Engineer: The target is the integrase catalytic domain of transposase InsD for insertion element IS2-9, from Escherichia coli.

Target sequence: KPAVPPSKRAHTGRVAVKESNQRWCSDGFEFCCDNGERLRVTFALDCCDREALHWAVTTGGFNSETVQDVMLGAVERRFGNDLPSSPVEWLTDNGSCYRANETRQFARMLGLEPKNTAVRSPESNGIAESFVKTIKRDYISIMPKPDGLTAAKNLAEAFEHYNEWHPHSALGYRSPREYLRQRA

Starting minibinder: DIDAADAGLDAEEYRRFLQRRGERARRLARLARRNLPMQRKVVETGIASVERMQPFVERLGDPELRAAHREVLGELRADRREVERALRAQ

Structure prediction before any mutation:
């Protein structure tokens, strides 16, 4: 009988996130407009409620300033004019040696604790990966994107629609904002 | 500073970028309101960032951009004075 391949990841180091504002994951993706312009999108999600907290769009590539803007927007989204009262993990698998220390210092100033994984996190990778697939499949593929300016405007609407209306089986087929409204 | 925002932008685009950078600094300062030493550092960092834009503002030569640069710096410098006053009152 074939043994299940030894689980190289069978360990206790990964725990499902059970509450909002415990772990936010951030990643990026790109897509092309009809005119050949390439847009790069940086976003952050809450790993529990799946809300897209904030995003930024650039034509110049992924850079630390864009990540910092997303961090700031996410904190404002969830905490207004206050910092989180306990650290929120900030998980990313994208590390840039060029800006890594500056970005980590910025995160800590905001009450975020950066987690860079030398070891992949299947749960967090899956959430960000699933989000990218959903945004591309259900929104970007069908929206008008003749040029970068138009595409960026439509993407903002797509993110808002996703948060308000996109159902998740993990949330009992509720959207992120429906889930948040129904939980105290 | 050479970043993606100062390459190829016209004066209107650069003015918007400059204004967003100032707004960012002020947002950070509000988040730091409960820690005056941190708030001072945040405001000082914002001032330095906007001051580094001065060569590009001068190169473009646009009066509205120049006025926006002065306004943003003035707001941040006023914020710094307020934080410094609060620190001295402790």
């Amino acid at each position: 009988k074939p043994a299940v391949p030894p689980s190289k990841r069978a360990h206790t180091g990964r725990v499902a996130v059970k509450e909002s504002n415990q772990r936010w994951c951030s990643d990026g993706f790109e897509f092309c407009c009809d005119n050949g312009e390439r847009l790069r999108v940086t976003f952050a999600l809450d790993c529990c409620d799946r809300e897209a907290l904030h995003w930024a769009v650039t034509t110049g590539g992924f850079n630390s300033e864009t990540v910092q803007d997303v961090m700031l927007g996410a904190v404002e989204r969830r905490f207004g004019n206050d910092l989180p009262s306990s650290p929120v993990e900030w998980l990313t698998d994208n590390g840039s040696c060029y800006r890594a220390n500056e970005t980590r210092q910025f995160a800590r100033m905001l009450g975020l604790e950066p987690k860079n994984t030398a070891v992949r996190s299947p749960e967090s990778n899956g959430i960000a990966e699933s989000f990218v697939k959903t945004i591309k499949r259900d929104y970007i593929s069908i929206m008008p994107k003749p040029d970068g300016l138009t595409a960026a405007k439509n993407l903002a609407e797509a993110f808002e629609h996703y948060n308000e209306w996109h159902p998740h089986s993990a949330l009992g087929y509720r959207s992120p904002r429906e889930y948040l409204r129904q939980r105290a | 500073d050479i970043d993606a925002a100062d390459a190829g932008l016209d004066a209107e685009e650069y003015r918007r970028f400059l204004q967003r950078r100032g707004e960012r600094a002020r947002r950070l300062a509000r988040l730091a309101r409960r820690n005056l030493p941190m708030q001072r550092k945040v405001v000082e960092t914002g001032i330095a960032s906007v001051e580094r834009m001065q060569p590009f503002v001068e190169r473009l030569g646009d009066p509205e951009l120049r006025a926006a640069h002065r306004e943003v710096l003035g707001e941040l410098r006023a914020d710094r004075r307020e934080v410094e006053r609060a620190l001295r009152a402790q």

Analyst: Every structure and binding outcome here is a prediction, with no experimental measurement behind it.

Engineer: What does R21W+R30A+M38D do to the starting binder?

Analyst: It is computed to be highly unfavorable, leaving no reliable binding pose. Originally, binder Arg21 forms a salt bridge with target Glu65, Arg30 grazes target Asn81, and Met38 rests against target Leu83 and Met109. Losing a charge pair and putting a carboxylate beside hydrophobic side chains could both hurt, but their effects can't be separated. The starting design remains the current lead.

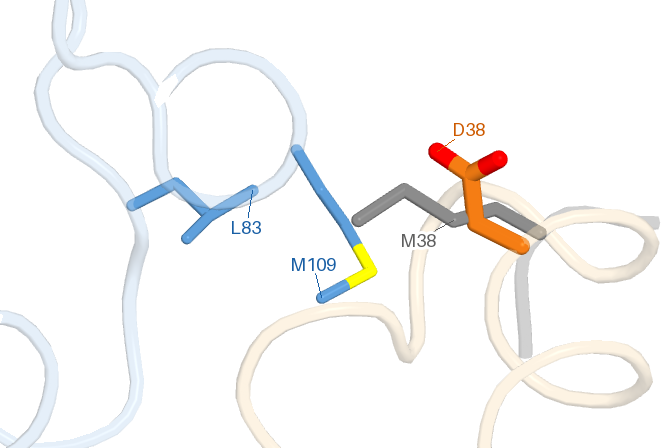
M38D overlaid on the earlier pose, with the old side chain gray, the new one orange, and target Leu83 and Met109 blue. In every panel, a dashed line is a polar contact in that particular model; the text goes by what most predictions agree on, which may be fewer bonds.

Engineer: How about R24M+R33V+R34M?

Analyst: The calculation strongly disfavors this mutant and cannot place it with confidence. In the current lead, Arg24 pairs with target Asp69, hydrogen-bonds to Gln68 and leans on Phe106. The binder's loop residues Arg33 and Arg34 both pair with target Asp82. Methionine and valine cannot form those salt bridges, which is the likely cost, though no single edit can be blamed.

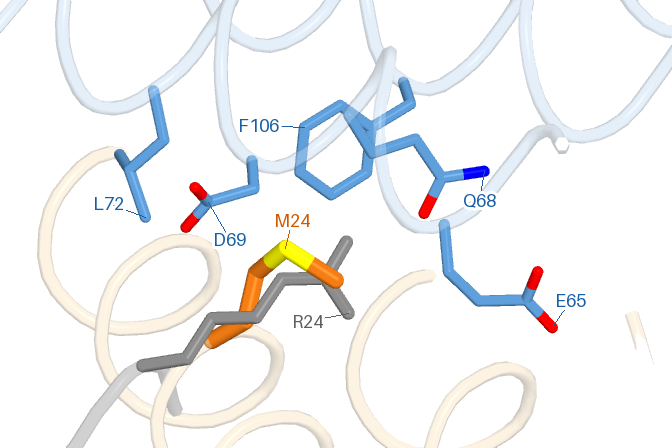
R24M with target Glu65, Gln68, Asp69, Leu72 and Phe106.

Engineer: And A5E, in the binder's first helix?

Analyst: That is predicted to be beneficial, and it becomes the current lead. Neither alanine nor glutamate holds a steady contact with the target. Elsewhere, binder Arg24 gains packing against target Gln68 and Leu72, and binder Thr45 meets target Met109, while binder Leu31 loses target Val75. The contacts don't show how the edit produces this gain.

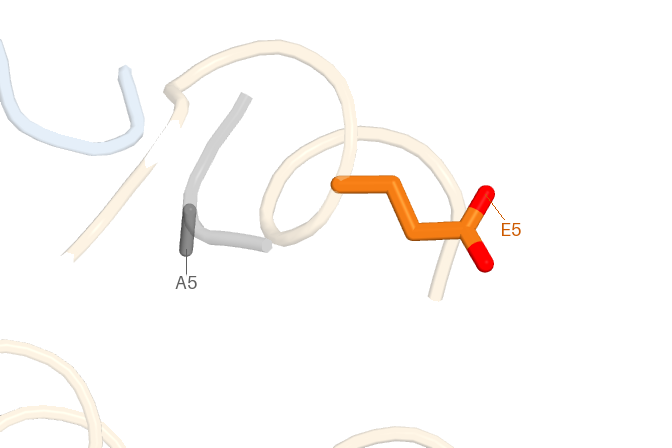
A5E with the old binder overlaid on the new pose and no target residue near enough to draw.

Engineer: What happens with R33Q alone?

Analyst: The modelled interaction gets much weaker, with no dependable pose. Binder Arg33 lies against target Asn81, hydrogen-bonds to its backbone and forms a salt bridge with Asp82. Glutamine can still donate hydrogen bonds, but it is shorter and uncharged, so this loop position appears to need arginine's reach, its charge or both. Arg33 stays.

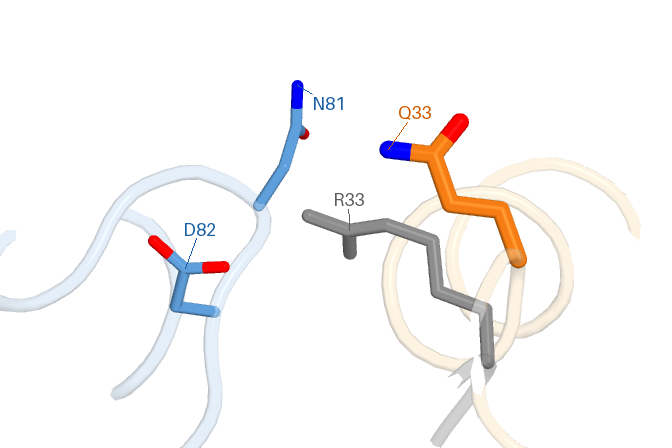
R33Q beside target Asn81 and Asp82.

Engineer: How does F17Y+R27H+L31Y fare?

Analyst: It is predicted to be severely deleterious and is dropped. All these positions are in the binder's second helix, where Phe17 touches target Glu65, Arg27 lies on target Leu72 and pairs with Glu76, and Leu31 nestles against the target loop from Asn81 to Leu83. The mutant has no trustworthy pose to inspect. Histidine probably loses the salt bridge and tyrosine may crowd that loop, but the edits aren't isolated.

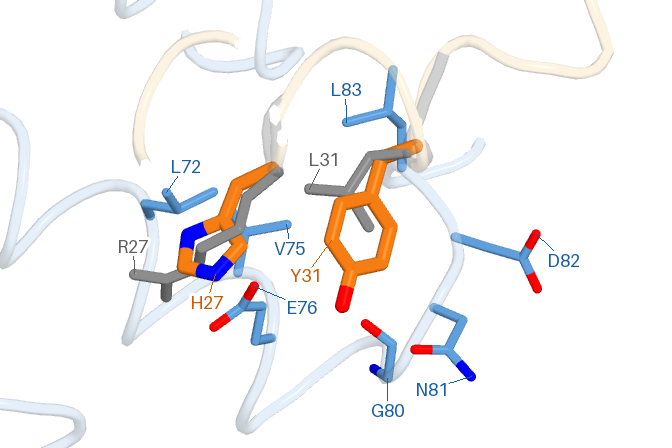
L31Y and R27H overlaid on the earlier pose, with target Leu72, Val75, Glu76, Gly80, Asn81, Asp82 and Leu83.

Engineer: What about F17R?

Analyst: The calculation favors it, so it joins the current lead. Phenylalanine packs against target Glu65, whereas arginine only brushes it, and binder Arg24 loses its packing with target Gln68. A positive charge may suit this acidic neighborhood, but the new arginine shows no salt bridge, and the contacts alone don't explain the improvement.

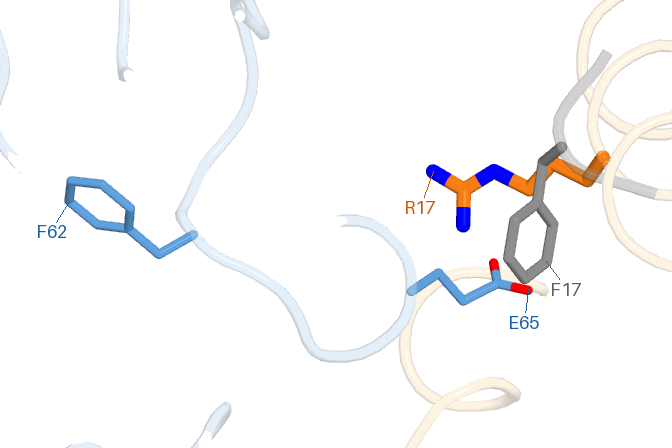
F17R near target Phe62 and Glu65.

Engineer: And M38L, in the third helix?

Analyst: The modelled interaction gets stronger, and Leu38 is carried forward. Both side chains sit against target Met109, which binder Lys41 now contacts too. Leucine keeps the site hydrophobic while being less flexible than methionine, so it may offer a better-defined surface for packing.

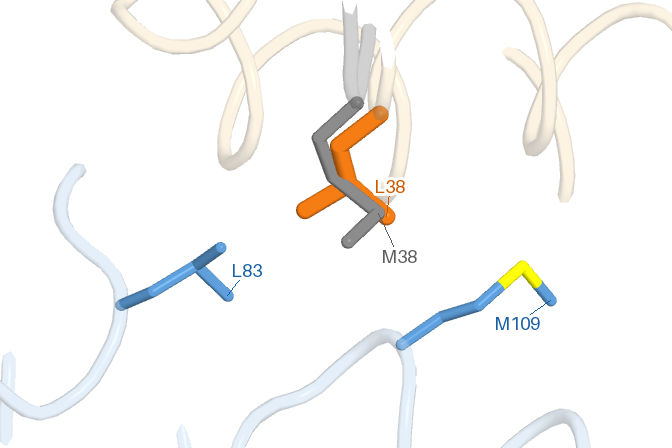
M38L with target Leu83 and Met109.

Engineer: What does K41E do?

Analyst: It is predicted to be neutral, so the current lead keeps Lys41. Glutamate lies against target Met109 as lysine does, and binder Arg24 regains packing with target Gln68. The contact at position 41 probably uses the side chain's carbon stem, which would explain why reversing the charge matters little.

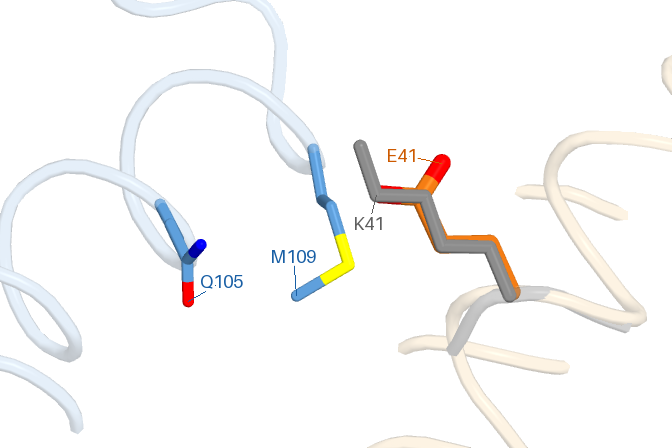
K41E beside target Gln105 and Met109.

Engineer: How does R27N compare?

Analyst: This mutant is computed to be very unfavorable and is set aside. Binder Arg27 offers a long stem to target Leu72 and a positive tip to Glu76. With asparagine, no convincing complex emerges. A short, neutral side chain can presumably do neither job.

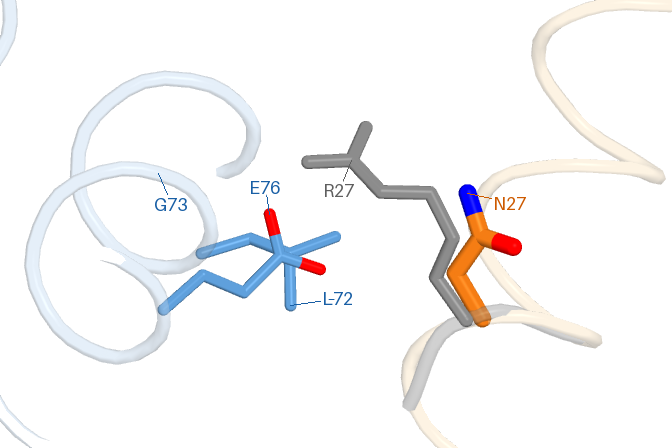
R27N overlaid on the earlier pose, with target Leu72, Gly73 and Glu76.

Engineer: What about L38G?

Analyst: It is disfavored by the calculation, and Leu38 stays. Leucine's contact with target Met109 disappears with glycine, and binder Arg21 also stops packing against target Glu65. Together with M38L, this suggests that the position benefits from hydrophobic bulk. Glycine may also loosen the helix.

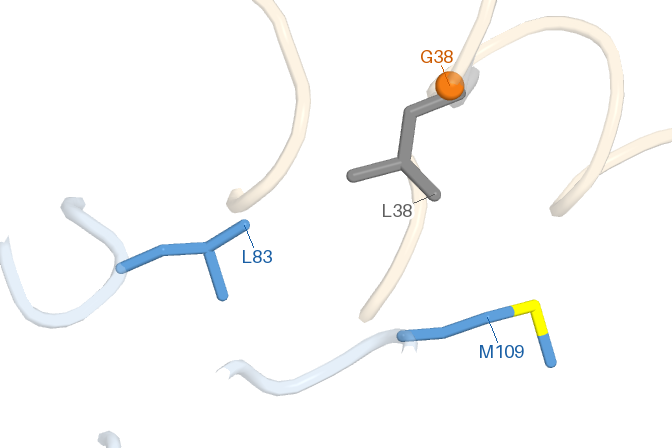
L38G with target Leu83 and Met109.

Engineer: And E5Q?

Analyst: The modelled interaction is essentially unchanged, so Glu5 is retained. In the current lead it skims target Gly61 and Asn63, while glutamine makes no lasting contact. The earlier advantage over alanine therefore seems not to depend on the negative charge.

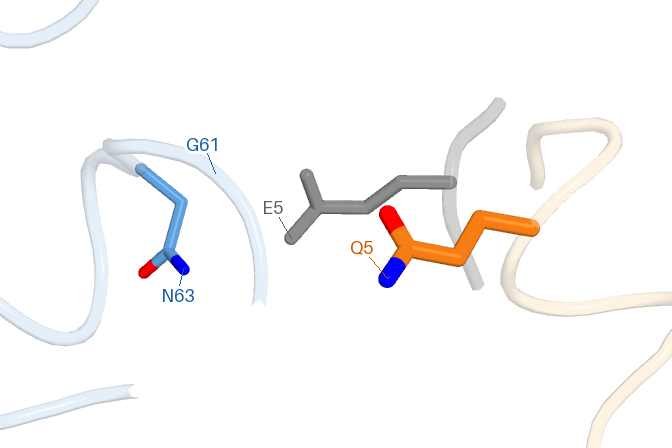
E5Q near target Gly61 and Asn63.

Engineer: What comes of D6M+R17F+A25Y?

Analyst: The combination is computed to be favorable and becomes the current lead. None of the replaced residues holds a steady target contact in the preceding model. Now binder Tyr25 hydrogen-bonds to target Glu102 and packs against Phe106, the restored Phe17 rests on target Glu65, and Met6 just grazes that glutamate. Binder Ile2 also gains contact with target Ser64, Glu65 and Glu102, while binder Arg21 loses packing against Glu65.

Tyrosine's ring and hydroxyl plausibly suit a spot where an aromatic residue adjoins an acidic one. Still, the credit belongs to the set, particularly as it reverses F17R, which is favored on its own.

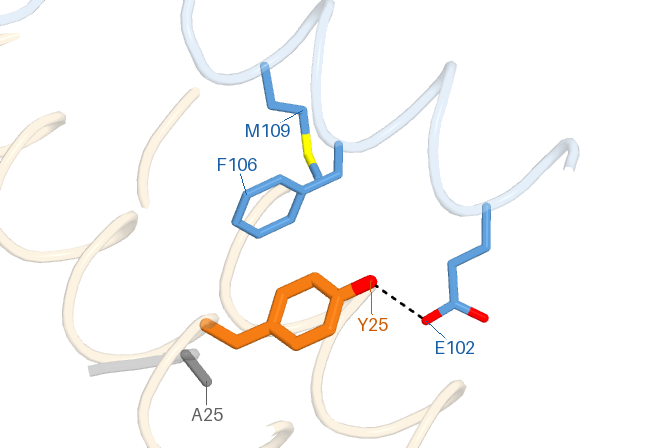
A25Y with target Glu102, Phe106 and Met109.

Engineer: How does L31G fare?

Analyst: It is predicted to be strongly deleterious and is not kept. Binder Leu31 fits among target Glu76, Asn81 and Leu83, whereas the glycine mutant finds no well-defined placement. Removing the side chain probably leaves a gap and makes the end of the second helix more flexible.

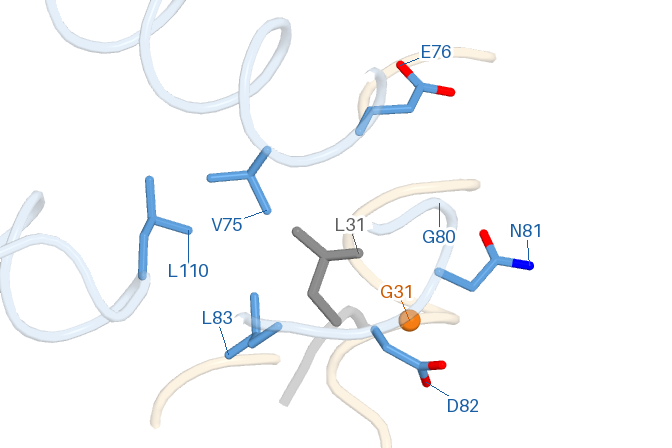
L31G among target Val75, Glu76, Gly80, Asn81, Asp82, Leu83 and Leu110.

Engineer: What does K41E do in this background?

Analyst: The calculation again shows no real preference, and Lys41 remains. Either residue contacts target Met109, supporting the idea that charge is unimportant at this binder position.

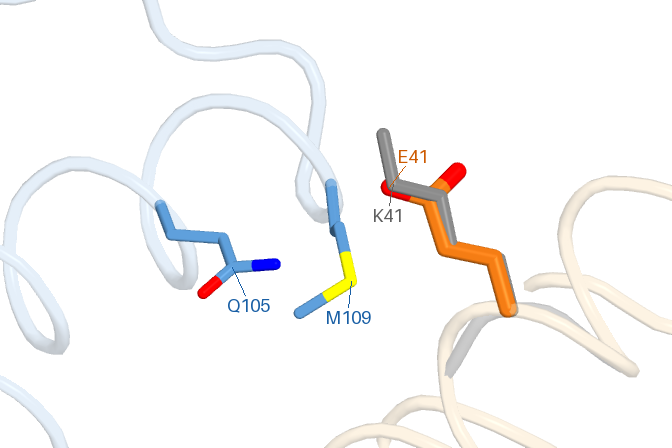
K41E with target Gln105 and Met109.

Engineer: And R52K?

Analyst: That edit is predicted to be neutral, so Arg52 stays. From the binder's third helix, both arginine and lysine form a salt bridge with target Glu102. Either long, positive side chain appears to serve.

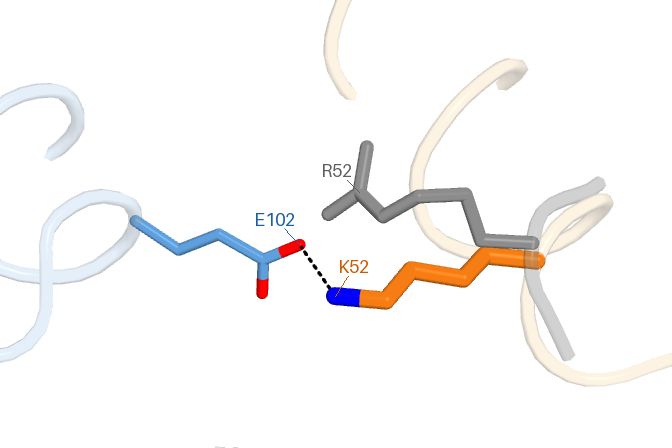
R52K beside target Glu102.

Engineer: Which design ranks best overall?

Analyst: The one carrying A5E+D6M+A25Y+M38L, with position 17 back at phenylalanine. Its modelled interaction is far stronger than the starting design's, and its interface is predicted with confidence.

Its sequence: DIDAEMAGLDAEEYRRFLQRRGERYRRLARLARRNLPLQRKVVETGIASVERMQPFVERLGDPELRAAHREVLGELRADRREVERALRAQ

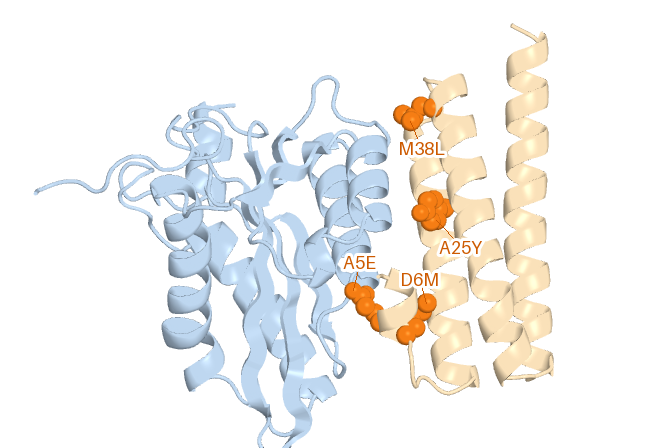
The whole final complex, with the target pale blue, the binder pale orange and the side chains that differ from the start as orange spheres.

Engineer: So what does this target want from a binder?

Analyst: The predictions favor long, positive side chains facing its acidic residues. Binder Arg20, Arg21 and Arg24 cover target Glu65 and Asp69, Arg27 meets target Glu76, and Arg33 and Arg34 meet target Asp82. The case is clearest for Arg27 and Arg33, where single edits are very costly.

They also favor hydrophobic packing: binder Leu31 beside target Leu83, binder Leu28 on target Phe106, Met109 and Leu110, and binder Leu38 and Val42 around that same methionine. At position 38, leucine ranks above both methionine and glycine. Binder Tyr25 spans target Glu102 and Phe106, though its benefit is predicted only in combination.

There is room for glutamine at binder position 5, glutamate at 41 and lysine at 52. The predictions argue against short or neutral replacements for Arg27 and Arg33, removing several salt bridges at once, and cutting Leu31 or Leu38 back to glycine.